Side-chain swaps in an antibody Fv against the ParE toxin

The target was ParE, the toxin of the type II toxin-antitoxin system parDE from Bacillota.

Target sequence: MRIEISRQAEKDLAKIEMPIRKRIIKELLDLENSLAGKDIKKLKGEIDRWRLRVGDYHIIMTIDQDKVIILVLHIGHRREIYR

Starting Fv: VH: QVQLVQSGAEVKKPGSSVKVSCKASGGTLYNYEVGWVRQAPGQGLEWVGSVTPKFGTPNYARKFQGRVTITADKSSNIAYMELTSLRFEDTAVYYCARALDDDDDDDDSSVLFEMGVWGQGTTVTVSS VL: QSALTQPPSASGSPGQSVTISCTGTYNDGIKINRVSWYQQHAGKVPKLMIFESDERPSGVPDRFSGSKSGNTASLTVSGLQAEDEADYYCSSLDYAELILVFGGGTKLTVL

Predicted complex (target, then binder):
């Protein structure tokens, strides 16, 4: 799978402190190899919306299996992302 | 129109430091990424690092980590880059640049990295 | 280690089209996602020509166009004119370090 970062997710990453940002990027790069063992869950009530959890952060993404692309839509602290 | 005006050319000895300023007029630096790019004679563009004045935490390219300090003065609309322990290979033109406006700027925490406005450059020459 | 690779030179005759490529390396599989292109005439400051891989800032002629396919971005200059002779740099963001990476530059010659 190839990871693509939306404009909104790019802005979100720029606001996250470096240690956490690097951890999130590392987890995303690992998804290119395998989804196995990752804290991923399909969101109910949304078409093609998935959540990856990394510490206190949620990464909302789409998974296009035909194009083999994971599009990261936005990234936020679990409390803020539900606003 | 936003304009960036940089401090004048510098001639420095090896081992010394240089501090280049970048003042904006006709617009603000406050909520934009302000980047520093250098270009050695006959060479390509090289990113040094950047800061968003609102957030204050700079990001440096690994090559410059430990020798560069990038700061911004929120009240004066000026950004600075200081490079220490100068070497002959630090001879270059140093540009400041400000990121593009975000079309969705209802949220002033939005930061882009595409450099839309450039200063005139500051020539730094490291010579014995 | 992220790197952007450009051909060192390109050329074309007036009125023709020239395409300059920019390819990312796999040490950072996320990095070549949104690409910018900068033009620099000899002795002048860089100018942003393309952002978001295919968008033009106000004042950039529409004969400059950008595209991206996979890990390769392209800048196309159509209707080539003498003033298009310059160095061209691609750039992309390293998301982990929050630093820009530039390609090595392409010297475009108009014959």
């Amino acid at each position: 799978m190839r990871i693509e970062i939306s404009r909104q997710a790019e802005k979100d990453l720029a606001k996250i402190e470096m240690p956490i940002r690097k951890r999130i990027i590392k987890e995303l790069l690992d998804l290119e190899n395998s989804l196995a063992g990752k804290d991923i869950k399909k969101l109910k009530g949304e078409i093609d919306r998935w959540r990856l959890r990394v510490g206190d952060y949620h990464i909302i993404m789409t998974i296009d299996q035909d194009k083999v692309i994971i599009l990261v839509l936005h990234i936020g602290h679990r409390r803020e992302i539900y606003r | 129109q936003v304009q960036l005006v940089q401090s004048g050319a510098e001639v420095k000895k090896p081992g010394s430091s240089v501090k280049v300023s970048c003042k904006a007029s006709g617009g603000t630096l406050y909520n934009y990424e302000v980047g520093w790019v250098r270009q050695a004679p006959g060479q390509g563009l090289e990113w040094v690092g950047s800061v968003t004045p609102k957030f204050g935490t700079p990001n440096y390219a690994r090559k410059f980590q430990g020798r560069v300090t990038i700061t911004a003065d929120k009240s004066s609309n000026i950004a600075y880059m200081e490079l220490t322990s100068l070497r002959f290979e630090d001879t270059a033109v140093y540009y400041c640049a400000r990121a593009l406006d975000d079309d969705d700027d209802d949220d002033d925490s939005s930061v882009l990295f595409e450099m839309g406005v450039w200063g005139q450059g500051t020539t730094v020459t490291v010579s014995s | 280690q992220s790197a952007l690779t450009q051909p060192p030179s390109a050329s074309g005759s007036p009125g023709q089209s020239v395409t300059i490529s920019c390819t990312g390396t796999y040490n950072d599989g996320i990095k070549i996602n949104r690409v910018s292109w900068y033009q620099q005439h000899a002795g002048k400051v860089p100018k942003l020509m393309i952002f978001e891989s295919d968008e033009r800032p106000s004042g950039v002629p529409d004969r400059f166009s950008g595209s991206k396919s996979g890990n390769t971005a392209s800048l196309t200059v159509s209707g080539l004119q003498a003033e298009d002779e310059a160095d061209y740099y691609c750039s992309s963001l390293d998301y982990a370090e929050l630093i820009l990476v530039f390609g090595g530059g392409t010297k475009l010659t108009v014959l």

The site covered the target's first strand (R2 to I5), the loop residue S6 and a helical surface from R7 to E32. Residues are numbered sequentially along each chain, not by an antibody scheme. All structures and binding outcomes here were computed, not measured. Each mutant was compared with the baseline, the best design up to that point.

1. The first swap was N to Q at light-chain position 33, in CDR-L1, where asparagine lay against target I5 and hydrogen-bonded to its backbone. Predicted binding was stronger, and the mutant became the baseline. Glutamine kept those contacts and added a bond to the I3 backbone and packing on E4, probably because its amide reached farther along the strand.

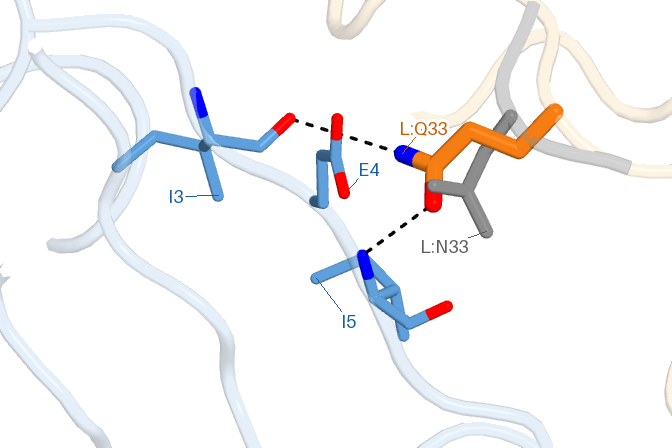
Light-chain N to Q at position 33 beside target I3, E4 and I5, with the old side chain gray, the new one orange and the target's residues blue. Dashes in these pictures mark polar contacts in a single prediction; the text goes by what most predictions agree on, which may be fewer bonds.

2. In CDR-H3, S to A at heavy-chain position 110 replaced a serine that only grazed target K11. Predicted binding was essentially unchanged, so the baseline stayed. Alanine rested against K11, while light-chain I30 lost contact with target I5. The hydroxyl apparently contributed little.

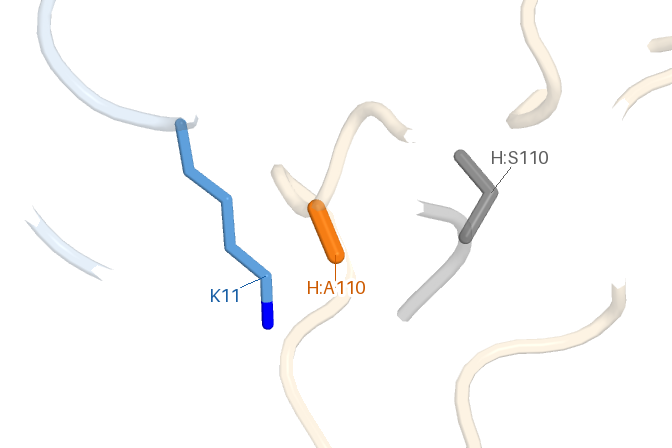
Heavy-chain S to A at position 110 near target K11, with the old binder overlaid on the new pose.

3. Alanine in CDR-L3 made only a glancing contact with target I25 before the swap of A to V at light-chain position 96. The result was a predicted gain, and valine was carried forward. It packed against K22 and I25, and its backbone hydrogen-bonded to R21. The extra methyl groups probably filled space along the helix.

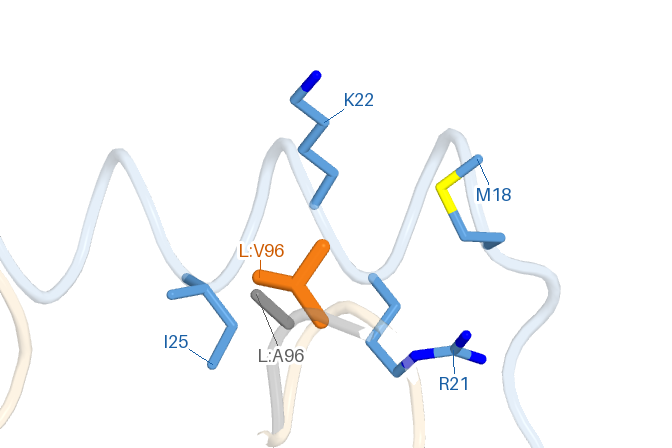
Light-chain A to V at position 96 among target M18, R21, K22 and I25, with the old binder overlaid on the new pose.

4. The swap of R to K at light-chain position 34 altered a well-connected CDR-L1 residue. Arginine formed a salt bridge with target E10, bonded to the I5 and S6 backbone and lay against R7 despite their like charges. A large predicted loss followed. Lysine kept the E10 bridge and I5 bond but lost S6 and R7, and the pose shifted. Positive charge alone seemed unable to replace the broad, hydrogen-bonding guanidinium group.

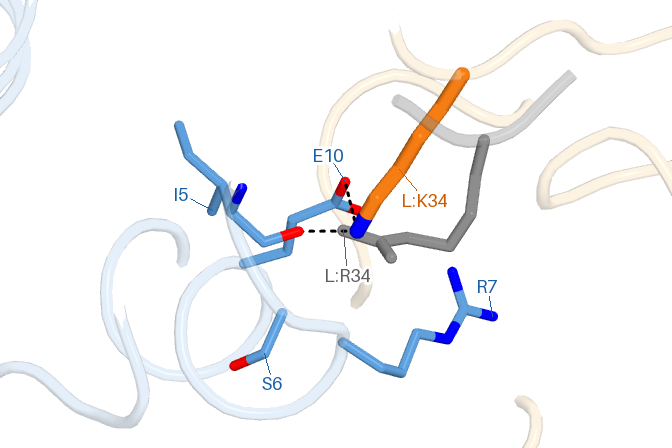
Light-chain R to K at position 34 with target I5, S6, R7 and E10.

5. The same arginine, linking target E10 to the backbone, underwent R to N at light-chain position 34. This was predicted to destabilize the complex greatly. Asparagine only hydrogen-bonded to E10, probably being too short to span the site. As with lysine, the pose shifted, and new heavy-chain contacts with target K15, I16 and R21 did not compensate.

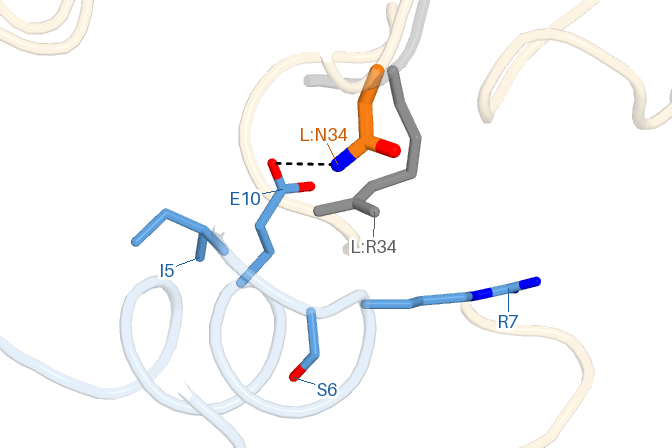
Light-chain R to N at position 34 with target I5, S6, R7 and E10.

6. In CDR-L3, Y to L at light-chain position 95 replaced a tyrosine that packed against target I5, E10, L13 and I25 and hydrogen-bonded to E10. Predicted binding was much weaker. Leucine retained only the E10 packing and a bond from its own backbone to R21. It presumably lacked the ring's reach into the hydrophobic patch, as well as the hydroxyl.

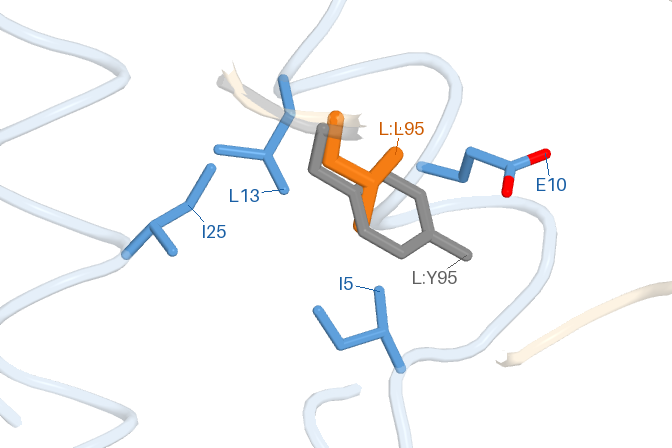
Light-chain Y to L at position 95 among target I5, E10, L13 and I25.

7. This mutant combined L to F at heavy-chain position 112 with L to M at light-chain position 98. The CDR-H3 leucine had touched target R7, and the CDR-L3 leucine A14 and R21. The pair was predicted to boost binding and became the baseline. Phenylalanine lay against E10, K11 and A14, while methionine added L13. The backbones of heavy-chain D107 and D108 gained bonds to target K11 and Q8, respectively, although heavy-chain D102 lost its K11 salt bridge. Fuller coverage of the helix may explain the gain, but neither swap could be credited separately.

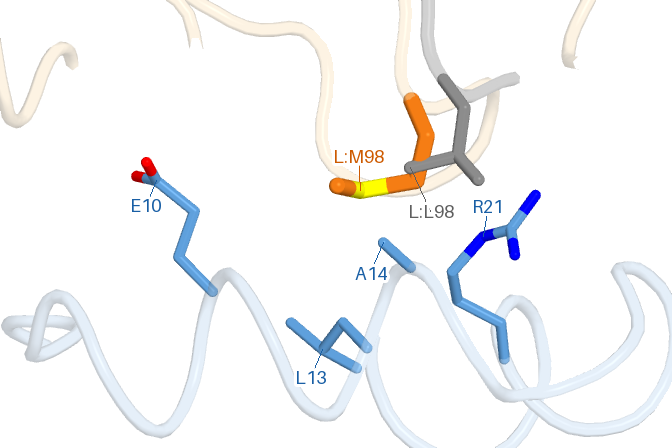
Light-chain L to M at position 98 among target E10, L13, A14 and R21.

8. Within CDR-L1, I to V at light-chain position 30 accompanied Q to N at position 33. Isoleucine had packed against target I3, I25 and L29, and glutamine had bonded to the I3 and I5 backbone. The combination was computed to be unfavorable. Valine merely brushed I25 and L29, and asparagine kept only the I5 bond. Either shortening could have contributed.

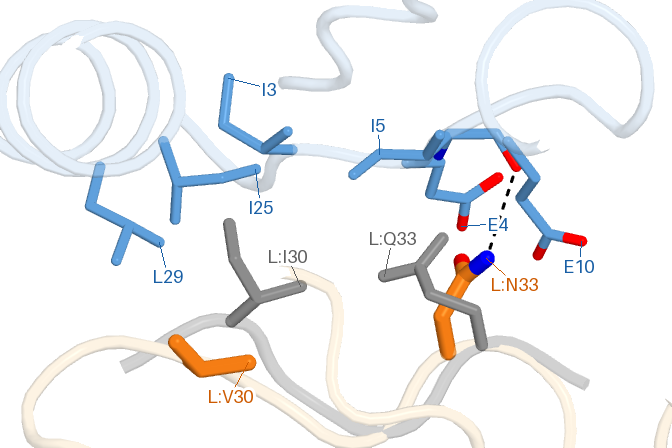
Light-chain I to V at position 30 and Q to N at position 33, with target I3, E4, I5, E10, I25 and L29.

9. Q to I at light-chain position 33 was paired with V to D at light-chain position 96, replacing the amide on the target strand and the valine against K22 and I25. The predicted loss was large, and no reliable pose emerged. Isoleucine has no side-chain hydrogen-bonding group, and aspartate may suit the I25 surface poorly, but their effects could not be separated.

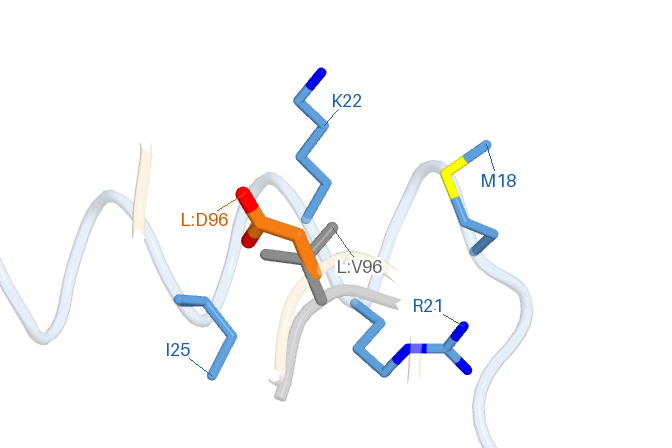
Light-chain V to D at position 96 near target M18, R21, K22 and I25.

10. In CDR-L2, E to V at light-chain position 52 replaced a salt-bridge partner of target R7. The swap was predicted to diminish binding. Valine scarcely reached R7, and heavy-chain D107 and D108 lost their backbone bonds to the target. The missing negative charge was the likely cause.

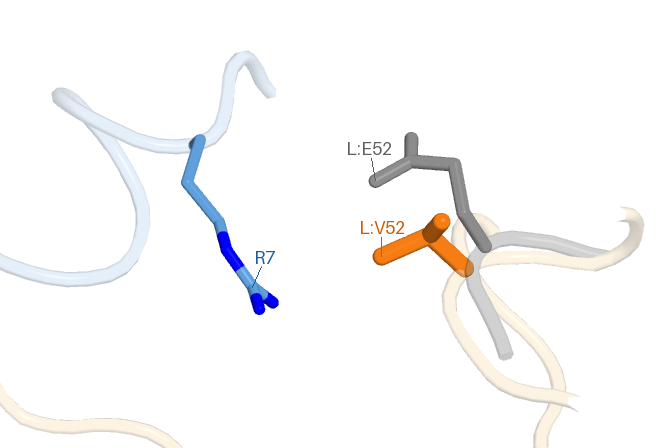
Light-chain E to V at position 52 beside target R7.

11. Y to S at light-chain position 95 replaced the tyrosine that now touched target I5, E10 and I25. Predicted binding fell sharply. Only the backbone bond to R21 survived at this position, and several heavy-chain contacts disappeared. A hydroxyl without the ring apparently could neither reach E10 nor cover the hydrophobic patch.

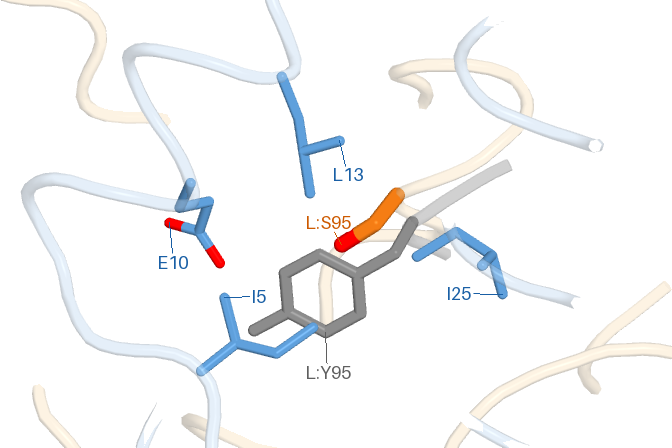
Light-chain Y to S at position 95 among target I5, E10, L13 and I25.

12. That tyrosine, hydrogen-bonded to target E10, was next subjected to Y to E at light-chain position 95. This was computed to be highly unfavorable, and the complex could not be modelled with confidence. Besides removing the ring, the swap would probably place a negative charge near E10 and nonpolar side chains.

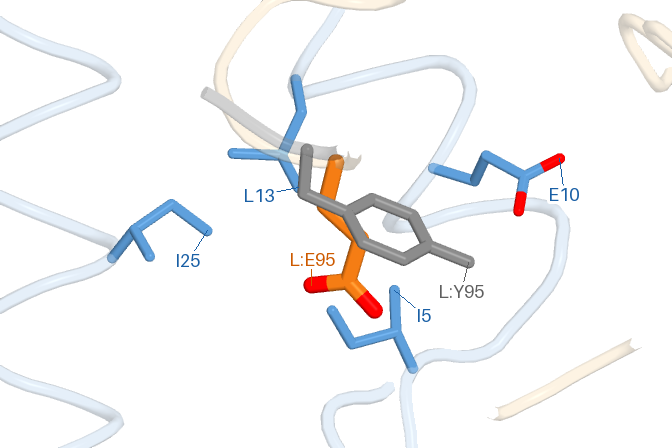
Light-chain Y to E at position 95, overlaid on the earlier pose with target I5, E10, L13 and I25.

13. E to D at light-chain position 52 shortened the acid paired with target R7. The swap was predicted to be neutral, and the baseline kept glutamate. Aspartate preserved the salt bridge, suggesting that charge mattered more than length here.

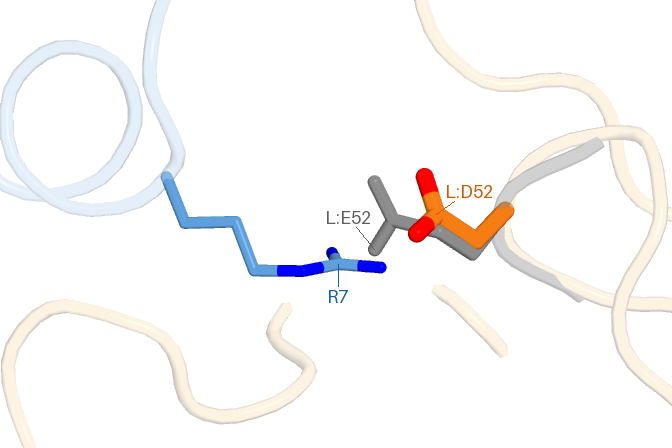
Light-chain E to D at position 52 beside target R7.

14. R to Q at light-chain position 34 replaced the arginine contacting target R7, E10 and the I5 backbone. Predicted binding was far weaker, with no dependable pose to inspect. Together with lysine and asparagine, this suggested that the position needed arginine's combination of charge, reach and hydrogen-bond donors.

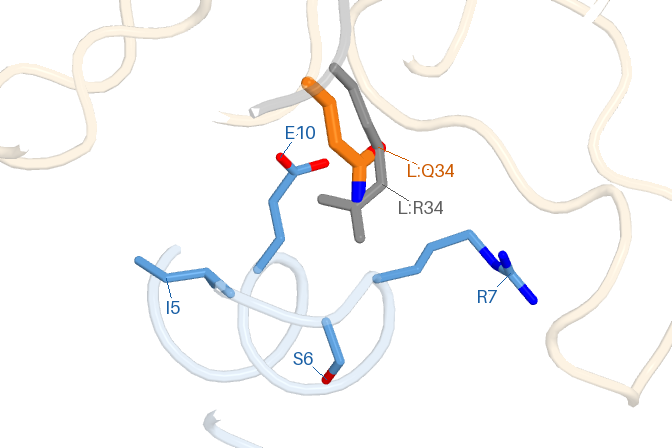
Light-chain R to Q at position 34 with target I5, S6, R7 and E10.

15. Q to N at light-chain position 33 was made alone, shortening the residue that bonded to the target I3 and I5 backbone and packed against E4 and I5. It gave a predicted loss. Only the I5 bond remained, supporting the inference that the amide needed glutamine's length. This swap was thus unfavorable in the predictions even without the valine of mutant 8.

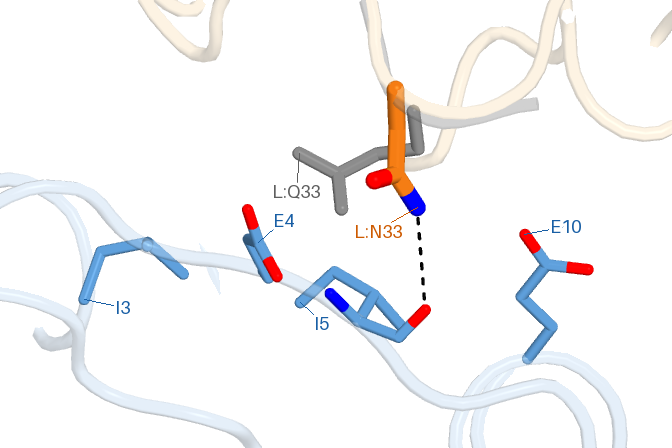
Light-chain Q to N at position 33 with target I3, E4, I5 and E10.

16. The same strand-binding glutamine underwent Q to S at light-chain position 33. The swap was predicted to destabilize the complex severely. Serine made no consistent target contact, and heavy-chain D107 and D108 lost their backbone bonds. It was probably too short to reach the strand.

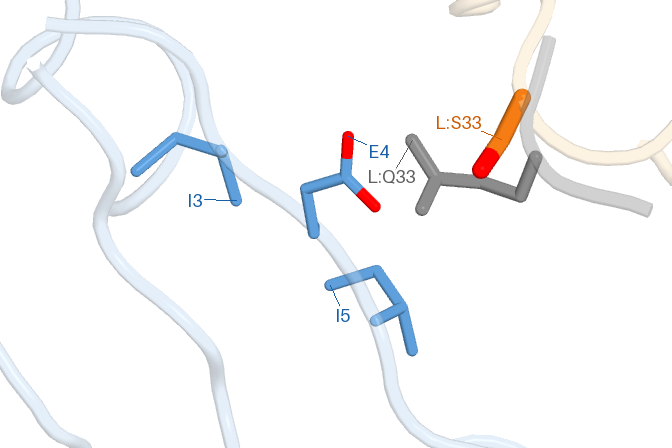
Light-chain Q to S at position 33 with target I3, E4 and I5.

The best design was mutant 7, which carried light-chain Q33, V96 and M98 and heavy-chain F112. Its interface was modelled with confidence, and its predicted binding was much stronger than that of the starting Fv.

Final Fv: VH: QVQLVQSGAEVKKPGSSVKVSCKASGGTLYNYEVGWVRQAPGQGLEWVGSVTPKFGTPNYARKFQGRVTITADKSSNIAYMELTSLRFEDTAVYYCARALDDDDDDDDSSVFFEMGVWGQGTTVTVSS VL: QSALTQPPSASGSPGQSVTISCTGTYNDGIKIQRVSWYQQHAGKVPKLMIFESDERPSGVPDRFSGSKSGNTASLTVSGLQAEDEADYYCSSLDYVEMILVFGGGTKLTVL

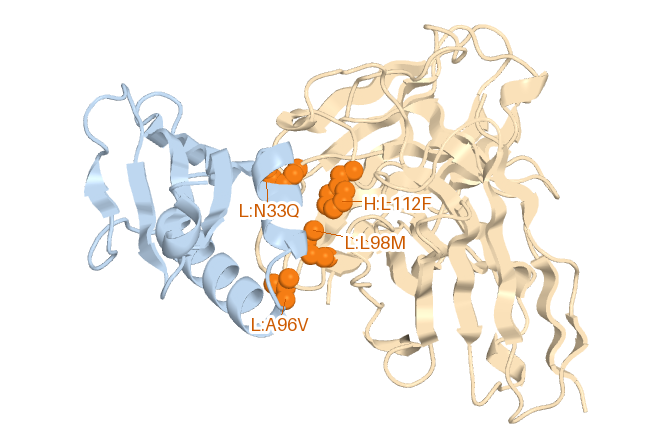
The final complex, with the target pale blue, the binder pale orange and side chains that differ from the start as orange spheres.

Against this target, the predictions favored an interface carried largely by the light chain. They called for glutamine at position 33 to bond to the target strand, arginine at 34 to link that backbone to E10, and tyrosine at 95 to cover I5 and I25 while bonding to E10. They also favored either acid at light-chain 52 opposite target R7, valine over alanine at 96 against K22 and I25, and light-chain M98 together with heavy-chain F112 around target A14. Light-chain I30 covered a hydrophobic patch but was never varied alone, and heavy-chain 110 tolerated serine or alanine. The changes to avoid, by these predictions, were shortening light-chain Q33, replacing R34 even with lysine, removing the ring of Y95 and removing the charge of E52.